Substitutions in a nanobody designed against the penicillinase repressor

An arginine on one of the target's strands sat in the middle of this site, with a helical face on one side and a largely hydrophobic stretch of strand on the other. The target was the penicillinase repressor from Erysipelotrichaceae, and the binder was a nanobody. All structures and binding changes here were predicted by a computational model rather than observed.

Target sequence: MKVSHLTKRENEIMEIFWQSEKPLSSNDICLEAPHISKNTVQAVIRKLLSMNFIEIAGLGYNKNALTREFSPCISQAEYFDNFLVRDTSFELAANFIRRTEDINELEQLEELIRERKEAL

Starting nanobody: EVQLVESGGGLVQAGGSLRLSCAASGFISSSYDLTWYRQAPGKEREWVAAIVPGDQLLYADSVKGRFTISRDNSKNTVYLQMNSLKPEDTAVYYCNVAKYVDGEVSEQYWGQGTQVTVSS

A model of the two together, with the target as the first chain:
Amino acid sequence: MKVSHLTKRENEIMEIFWQSEKPLSSNDICLEAPHISKNTVQAVIRKLLSMNFIEIAGLGYNKNALTREFSPCISQAEYFDNFLVRDTSFELAANFIRRTEDINELEQLEELIRERKEAL
Amino acid sequence: EVQLVESGGGLVQAGGSLRLSCAASGFISSSYDLTWYRQAPGKEREWVAAIVPGDQLLYADSVKGRFTISRDNSKNTVYLQMNSLKPEDTAVYYCNVAKYVDGEVSEQYWGQGTQVTVSS
Repeated sequence: MKVSHLTKRENEIMEIFWQSEKPLSSNDICLEAPHISKNTVQAVIRKLLSMNFIEIAGLGYNKNALTREFSPCISQAEYFDNFLVRDTSFELAANFIRRTEDINELEQLEELIRERKEAL
Repeated sequence: EVQLVESGGGLVQAGGSLRLSCAASGFISSSYDLTWYRQAPGKEREWVAAIVPGDQLLYADSVKGRFTISRDNSKNTVYLQMNSLKPEDTAVYYCNVAKYVDGEVSEQYWGQGTQVTVSS
């Protein structure tokens, strides 16, 4: 109730931010989602800023113009945590563990579990 | 109509420090970004450090922990303290004052730049 669900368009744009390793400008978003007009991208960015989903994280020097660049304030995992019930969150974690083929990920999770148990 | 004049550049050995100053001809309201940019020969101009509205400080990854941006409103001056300088910091450093609407610059002023050269 305190955190609104993202609209389809807002989620589409947030996914681009969440997948990026770098801050992105509105032009960068337009390049990744050419089906969305620049005016719409700018309007969504304004809303995401007001909701504290993204923040100013850099400045671009594009050939002819300066732009602000943005990054997420909230991870995708943190966003979904606001809406997931505990049983679902546990099931998602268990499914990830069962599916992963990367033993390094399993070792990292094992260490997180150990650290958490010691902190209780 | 703000005029900006950078000073404090020079030749310094790697590991050394310099403080750049940017004197403005008048008061710069908190609605403007105050940004240091730099441009090395053959490279595009890039941002280095900024004060954005709300007095939030931003630093490019390449300078975090080494450079500090600050301002003194009583002197209408912006500073860049550069410590632990490296040869790759060699560039012309530019002071920029800019206002953004929807992540795009709507008003901007540049200084003429000050040369920083870091010898190995």

Numbering runs sequentially along each chain and follows no antibody scheme. At the start, the nanobody's CDR1 met that arginine, Arg68, while CDR3 reached the target's helical Lys38, Gln42 and Arg46. Framework residues covered the target's Leu59, Tyr61 and Leu66. Each design made two substitutions in the template, meaning the best nanobody up to that point, and was compared with it.

Design 1. Asp33 to Gln in CDR1 came with Val105 to Leu in CDR3. Asp33 had formed a salt bridge with target Arg68, and Val105 had rested against target Leu66, sharing a backbone hydrogen bond with it. The pair weakened predicted affinity. No reliable pose emerged, so there were no new contacts to read. Losing the charge opposite Arg68, with nothing nearby to compensate, was one possible cause.

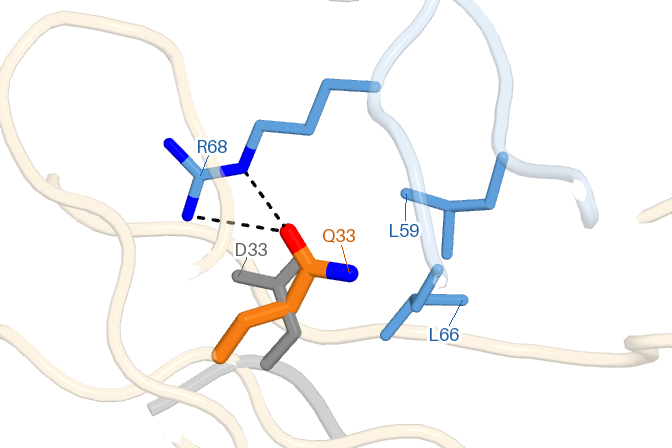
Asp33 to Gln is shown with the old side chain in gray, the new one in orange, and target Leu59, Leu66 and Arg68 in blue. Dashes in these pictures mark polar contacts in a single prediction; the description keeps to bonds found in a majority of the models.

Design 2. Asp33 to Glu and Asp102 to Glu in CDR3 lengthened two acidic side chains. They had paired with target Arg68 and Arg46 respectively, and Asp102 had also touched target Gln42. The target was predicted to be bound far worse than by the template, and the complex could not be placed with confidence. Both charges survived, which suggested that side-chain length mattered at one or both positions.

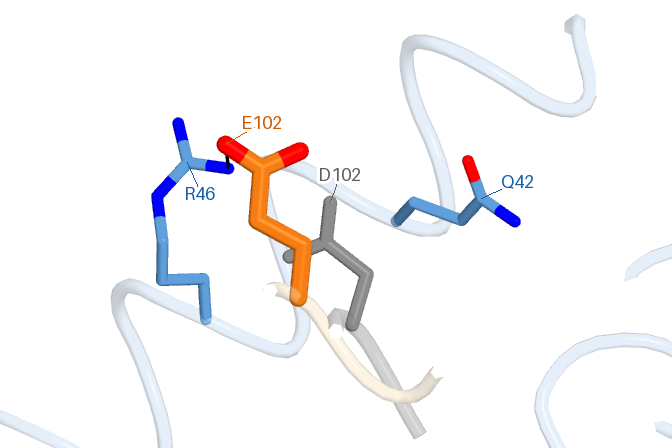
Asp102 to Glu is shown beside target Gln42 and Arg46.

Design 3. In CDR3, Glu104 to Lys accompanied Val105 to Tyr. Glu104 had made a salt bridge to target Lys38 and a hydrogen bond to Gln42, while Val105 had lain along target Leu66. Computed affinity was about the same afterwards. Lys104 found no lasting partner, and Tyr105 leaned on target Leu66 and Thr67 without the old backbone bond. Tyr100 lost those same two residues, and Asp102 lost Gln42. The salt bridge was apparently dispensable here, unless the tyrosine made up for it. The template was unchanged.

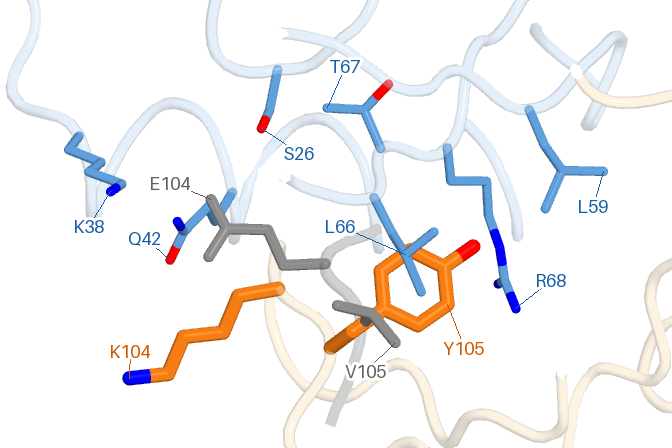
Val105 to Tyr and Glu104 to Lys are shown among target residues including Lys38, Gln42, Leu66 and Thr67.

Design 4. Leu58 to Ile in CDR2 was combined with Tyr100 to Asn in CDR3. Leu58 had only grazed target Ile56, Ala57 and Gly58, whereas Tyr100 had lain across target Leu66, Thr67 and Arg68. These substitutions lowered the modelled affinity and left the pose uncertain. A small amide cannot cover what an aromatic ring does, though the isoleucine may also have contributed.

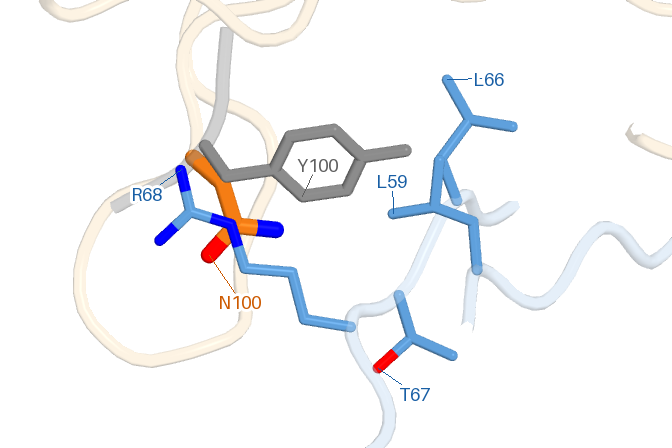
Tyr100 to Asn is shown with target Leu59, Leu66, Thr67 and Arg68.

Design 5. Gly103 to Arg and Val105 to Met altered the CDR3 residues whose backbones had hydrogen bonded to those of target Arg68 and Leu66. Following this, the target was expected to be bound far worse than by the template. No dependable structure came out. A long cation beside the target's own arginine could plausibly have crowded and repelled it, but the methionine's share was unknown.

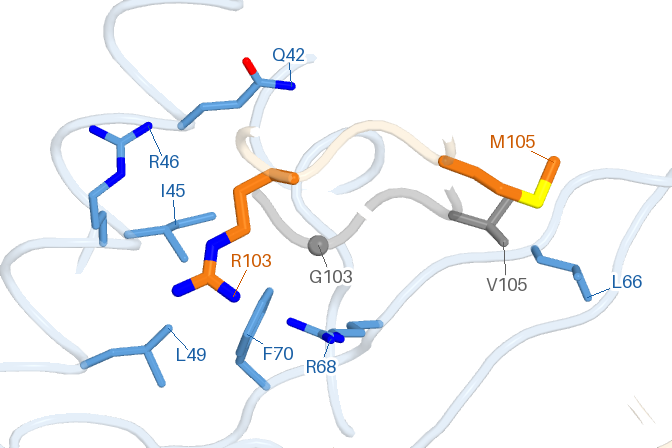
Gly103 to Arg and Val105 to Met are shown with target residues including Gln42, Arg46, Leu66, Arg68 and Phe70.

Design 6. Asp33 to Glu was paired with Leu58 to Ile, changing the salt-bridge partner of target Arg68 and a light contact with target residues 56 to 58. Predicted affinity was much lower, with no trustworthy pose. Glu33 had now appeared in two large losses with different companions, hinting that the position had little room for a longer side chain.

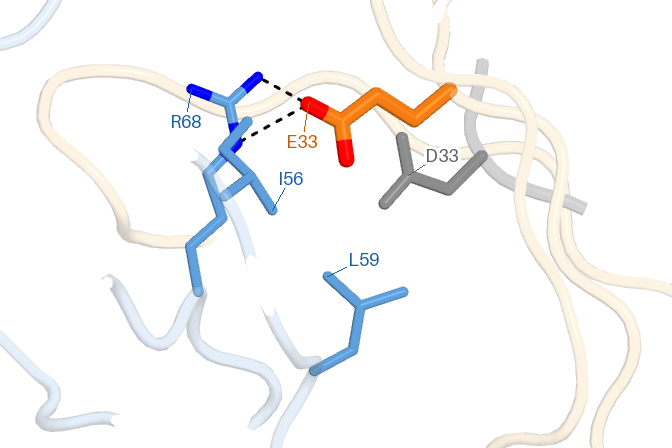
Asp33 to Glu is shown near target Ile56, Leu59 and Arg68.

Design 7. Leu57 to Thr in CDR2 came with Val105 to Pro. Leu57 had made no consistent contact with the target, while Val105 had met target Leu66 through both backbone and side chain. The pair reduced computed affinity, and the binding geometry was unresolved. Proline lacks an amide hydrogen and restricts the backbone. Since design 3 had tolerated losing the backbone bond, a distorted loop seemed the likelier explanation.

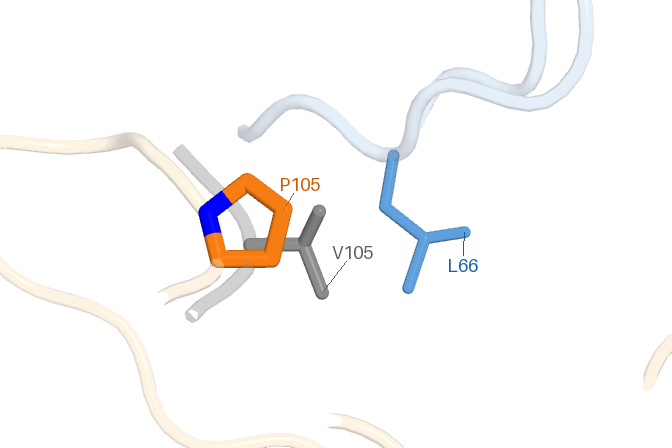
Val105 to Pro is shown next to target Leu66.

Design 8. Thr35 to Phe in CDR1 enlarged a residue that had touched target Leu59, and Tyr100 to Ala removed the ring lying over target Leu66, Thr67 and Arg68. The model had the target bound far worse than by the template and gave no convincing pose. Crowding at one position, a cavity at the other, or both could have been responsible.

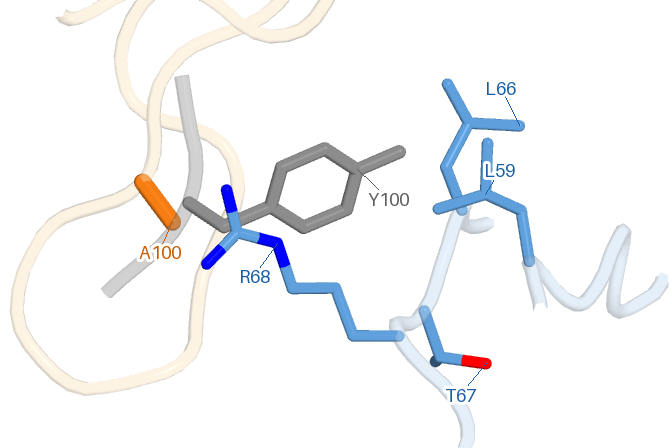
Tyr100 to Ala is shown with the variant laid onto the earlier design's pose, near target Leu59, Leu66, Thr67 and Arg68.

Design 9. Gly103 to Tyr was made alongside Glu104 to Lys. The glycine had bonded to the backbone of target Arg68, and the glutamate to target Lys38 and Gln42. Expected affinity was lower, and the model did not settle on a pose. Lys104 had been tolerated in design 3, so suspicion fell mainly on the bulky ring at 103.

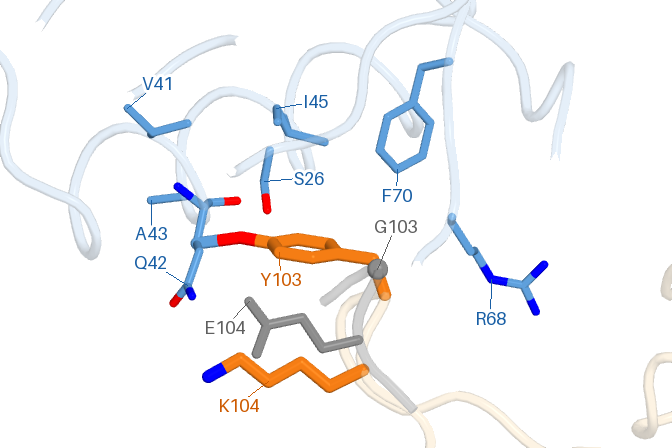
Gly103 to Tyr and Glu104 to Lys are shown with target residues including Ser26, Gln42, Ile45, Arg68 and Phe70.

Design 10. Asp102 to Thr and Gly103 to Asp moved a negative charge one step along CDR3. Asp102 had touched target Gln42 and formed a salt bridge with Arg46, while Gly103 had offered only its backbone to target Arg68. The pair improved predicted affinity and became the template.

Thr102 packed against target Gln42, Ile45 and Arg46, hydrogen bonding to Arg46 and, through backbone, to Arg68. Asp103 kept the glycine's bond, added hydrogen bonds to target Ser26, Gln42 and Thr67, and nestled against Ser26, Arg68 and Phe70. Elsewhere, Leu58 settled onto target Ile56, and Trp47 lost its bond to the backbone of target Leu59. A short carboxylate seemed to fit a polar niche that glycine had left empty, while threonine offered both a hydroxyl and a methyl to the mixed helical surface.

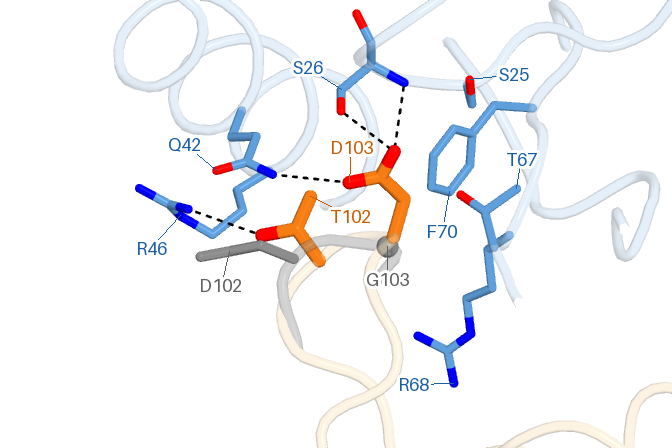
Gly103 to Asp and Asp102 to Thr are shown with target residues including Ser26, Gln42, Arg46, Arg68 and Phe70.

Design 11. Asp33 to Asn neutralized the partner of target Arg68, and Thr102 to Asp replaced the residue lying against target Gln42, Ile45 and Arg46. The target was predicted to be bound worse than by the template. Asn33 only brushed Arg68. Asp102 regained the Arg46 salt bridge but no longer packed on Ile45 or Arg46, so that ion pair was evidently not enough to offset the losses.

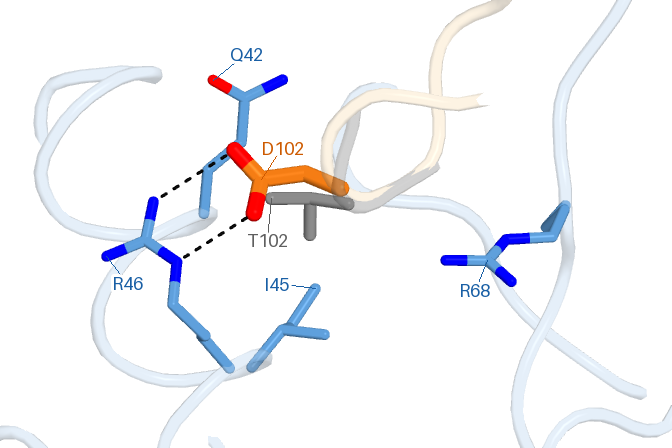
Thr102 to Asp is shown beside target Gln42, Ile45, Arg46 and Arg68.

Design 12. In CDR2, Gln56 to Lys came with Leu58 to Phe. Gln56 had scarcely reached target Glu55 and Ile56, and Leu58 had rested on Ile56. Modelled affinity was higher afterwards, and this became the template.

Lys56 formed a salt bridge with target Glu55 and a hydrogen bond to the Ile56 backbone. Phe58 spread across target Ile56, Ala57, Gly58 and Leu59, where alanine and glycine presumably left a flat bed for a ring. The framework contacts shifted too: Trp47 gained packing on target Tyr61 and Leu66 and a backbone bond to Tyr61, while Tyr37 lost both residues and Thr35 lost Leu59. Either substitution could have supplied the gain.

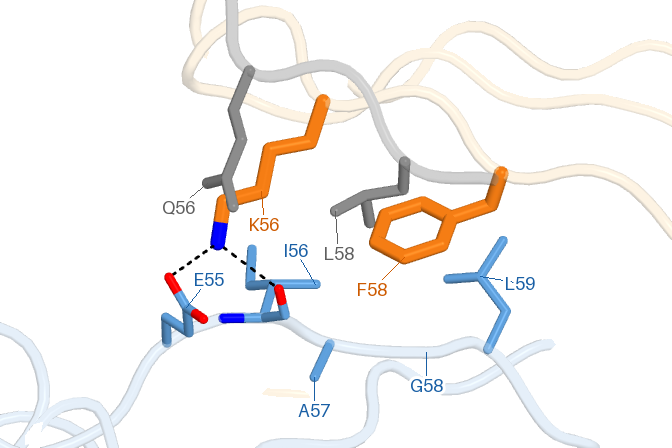
Leu58 to Phe and Gln56 to Lys are shown along target Glu55, Ile56, Ala57, Gly58 and Leu59.

Design 13. Phe58 to Asn and Glu104 to Phe replaced the ring over target residues 56 to 59 and the salt-bridge partner of target Lys38. Together they greatly weakened predicted affinity, and no credible pose was found. Asparagine was probably too small and polar for that strand, although the effect of Phe104 could not be separated.

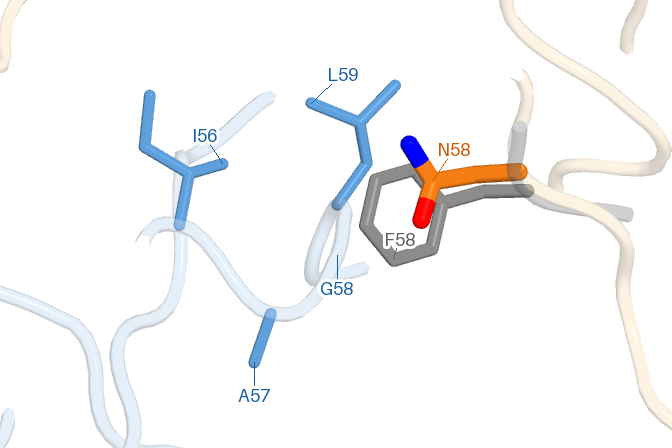
Phe58 to Asn is shown over target Ile56, Ala57, Gly58 and Leu59.

Design 14. Phe58 to Tyr added a hydroxyl to that same ring, and Glu104 to Ala removed the charge facing target Lys38. Following these, the target was computed to be bound far worse than by the template. With no firm pose, contacts could not explain so large a drop. The hydroxyl may have fitted badly, or Glu104 may have mattered more here than in design 3.

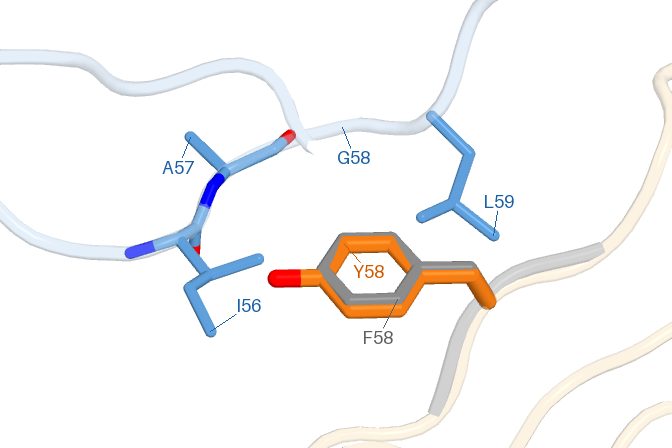
Phe58 to Tyr is shown with the variant laid onto the earlier design's pose, over target Ile56, Ala57, Gly58 and Leu59.

Design 15. Phe58 to Leu and Asp103 to Gly restored two starting residues. Phe58 had covered target residues 56 to 59, and Asp103 had engaged target Ser26, Gln42, Arg68 and Phe70. Expected affinity was much lower. Leu58 reached only Ala57, and Gly103 made only backbone bonds, to Thr67 and Arg68. The framework shift from design 12 also reversed. Lys56 and Thr102 were still present, so the loss suggested that Phe58, Asp103 or both were doing substantial work.

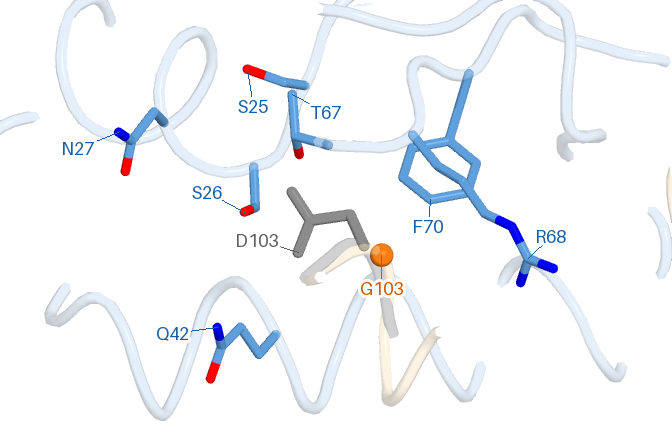
Asp103 to Gly is shown with target residues including Ser26, Gln42, Thr67, Arg68 and Phe70.

Design 16. Tyr100 to Phe accompanied Thr102 to Asp. In this template Tyr100 had hydrogen bonded to the backbone of target Leu66 and packed on Thr67 and Arg68, while Thr102 had met target Gln42, Ile45, Arg46 and Arg68. The pair sharply reduced modelled affinity. Phe100 packed on residues 66 to 68 without the hydrogen bond, and Asp102 held only a salt bridge to Arg46. Asp103 gained a bond to target Thr67, but Trp47, Pro53 and Asp103 each lost some packing. As in design 11, the ion pair seemed a poor exchange for threonine's fit, and the missing tyrosine hydroxyl may have added to the cost.

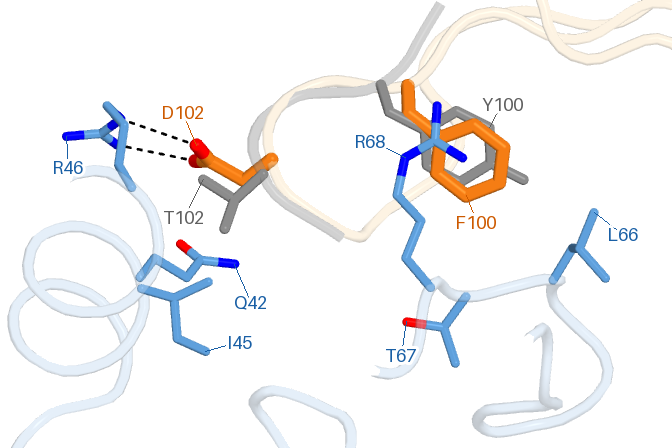
Thr102 to Asp and Tyr100 to Phe are shown with target Gln42, Ile45, Arg46, Leu66, Thr67 and Arg68.

Design 17. Pro53 to Asp and Phe58 to Glu put two acids into CDR2. Pro53 had leaned on target Arg68, and Phe58 on target residues 56 to 59. The prediction was that the target would be bound far worse than by the template. Asp53 touched Ile56 instead of pairing with Arg68, and Glu58 kept only Ala57. Both charges faced nonpolar residues near the target's acidic Glu55, which probably made them costly to bury.

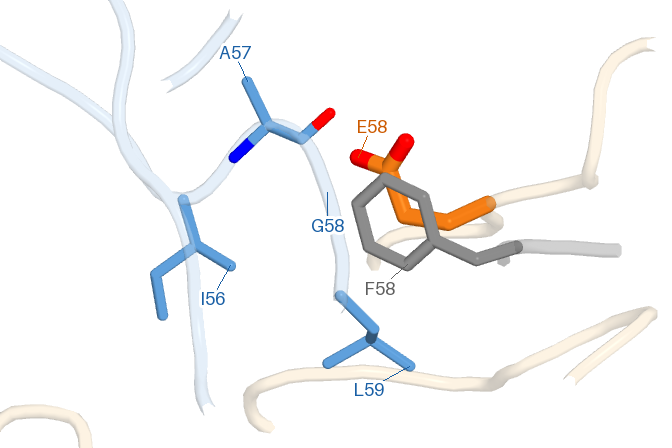
Phe58 to Glu is shown over target Ile56, Ala57, Gly58 and Leu59.

Design 18. Tyr32 to Asp and Asp33 to Ser changed neighbors in CDR1. Tyr32 had made no persistent target contact, and Asp33 had held the salt bridge to target Arg68. Computed affinity was higher afterwards, making this the template.

Ser33 hydrogen bonded to Arg68, Ser31 added a backbone bond to it, and Asp32 just skimmed it. Tyr37 regained target Leu66 and Pro53 picked up target Ile56, while Tyr100 lost target Thr67. The salt bridge was therefore replaceable. A small hydroxyl may have let the loop sit closer than Gln, Glu or Asn had, with Asp32 keeping a negative charge nearby.

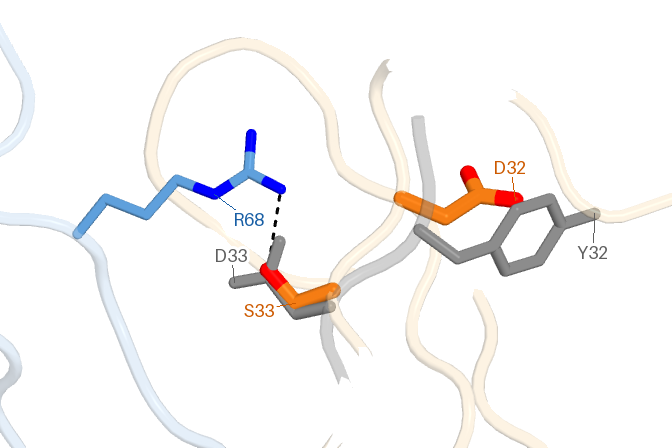
Asp33 to Ser and Tyr32 to Asp are shown beside target Arg68.

Design 19. Thr102 to Leu and Asp103 to Glu enlarged two CDR3 residues. Thr102 had met target Gln42, Ile45 and Arg46, and Asp103 had engaged target Ser26, Gln42, Arg68 and Phe70. The substitutions greatly weakened predicted affinity. Leu102 contacted only Gln42. Glu103 made a salt bridge with Arg68 and still touched Phe70, but lost the hydrogen bonds to Ser26, Gln42 and the Arg68 backbone. Thr35 gained target Leu66, and Trp47 lost its bond to target Tyr61. The larger side chains had probably pushed the loop out of its niche.

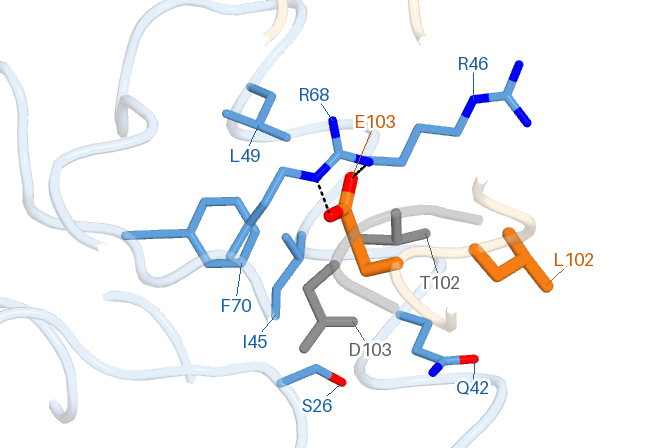
Asp103 to Glu and Thr102 to Leu are shown with target residues including Ser26, Gln42, Ile45, Arg46, Arg68 and Phe70.

Design 18 was the best overall, with a confidently modelled interface and far better predicted binding than the start. It carried Tyr32 to Asp, Asp33 to Ser, Gln56 to Lys, Leu58 to Phe, Asp102 to Thr and Gly103 to Asp.

Final nanobody: EVQLVESGGGLVQAGGSLRLSCAASGFISSSDSLTWYRQAPGKEREWVAAIVPGDKLFYADSVKGRFTISRDNSKNTVYLQMNSLKPEDTAVYYCNVAKYVTDEVSEQYWGQGTQVTVSS

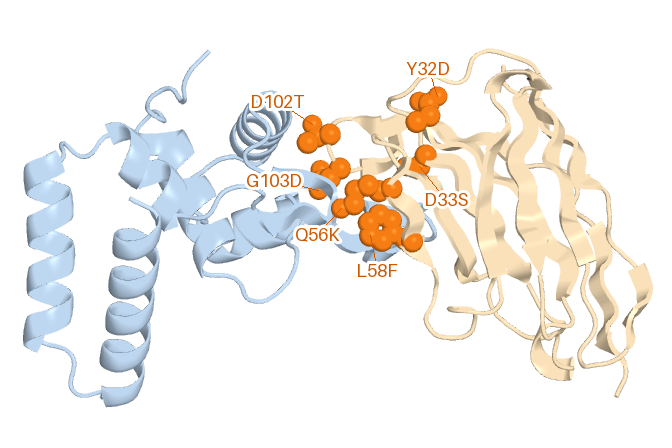
The whole final complex is shown with the target in pale blue, the nanobody in pale orange, and side chains that differ from the start as orange spheres.

Because substitutions always came in pairs, preferences at single positions remained inferences. Around target Arg68, the predictions favored short polar side chains and hydrogen bonds: Ser33 with Asp32 beside it, Asp103 reaching target Ser26 and Gln42, and Thr102 against target Gln42, Ile45 and Arg46. They also favored keeping Tyr100, whose ring packed on Arg68 and which could bond to the backbone of target Leu66.

Along the target's strand from Glu55 to Leu59, they favored a positive Lys56 and a flat, nonpolar Phe58, with framework Tyr37 and Trp47 covering target Tyr61 and Leu66. The evidence at nanobody positions 104 and 105 was mixed, so Glu opposite target Lys38 and the original Val were the cautious choices.

The predictions argued against longer or bulkier side chains at nanobody positions 33, 102 and 103, smaller or more polar ones at 58, and removing the ring or hydroxyl at 100. Above all, they disfavored giving up close packing and hydrogen bonds to gain a salt bridge with one of the target's arginines.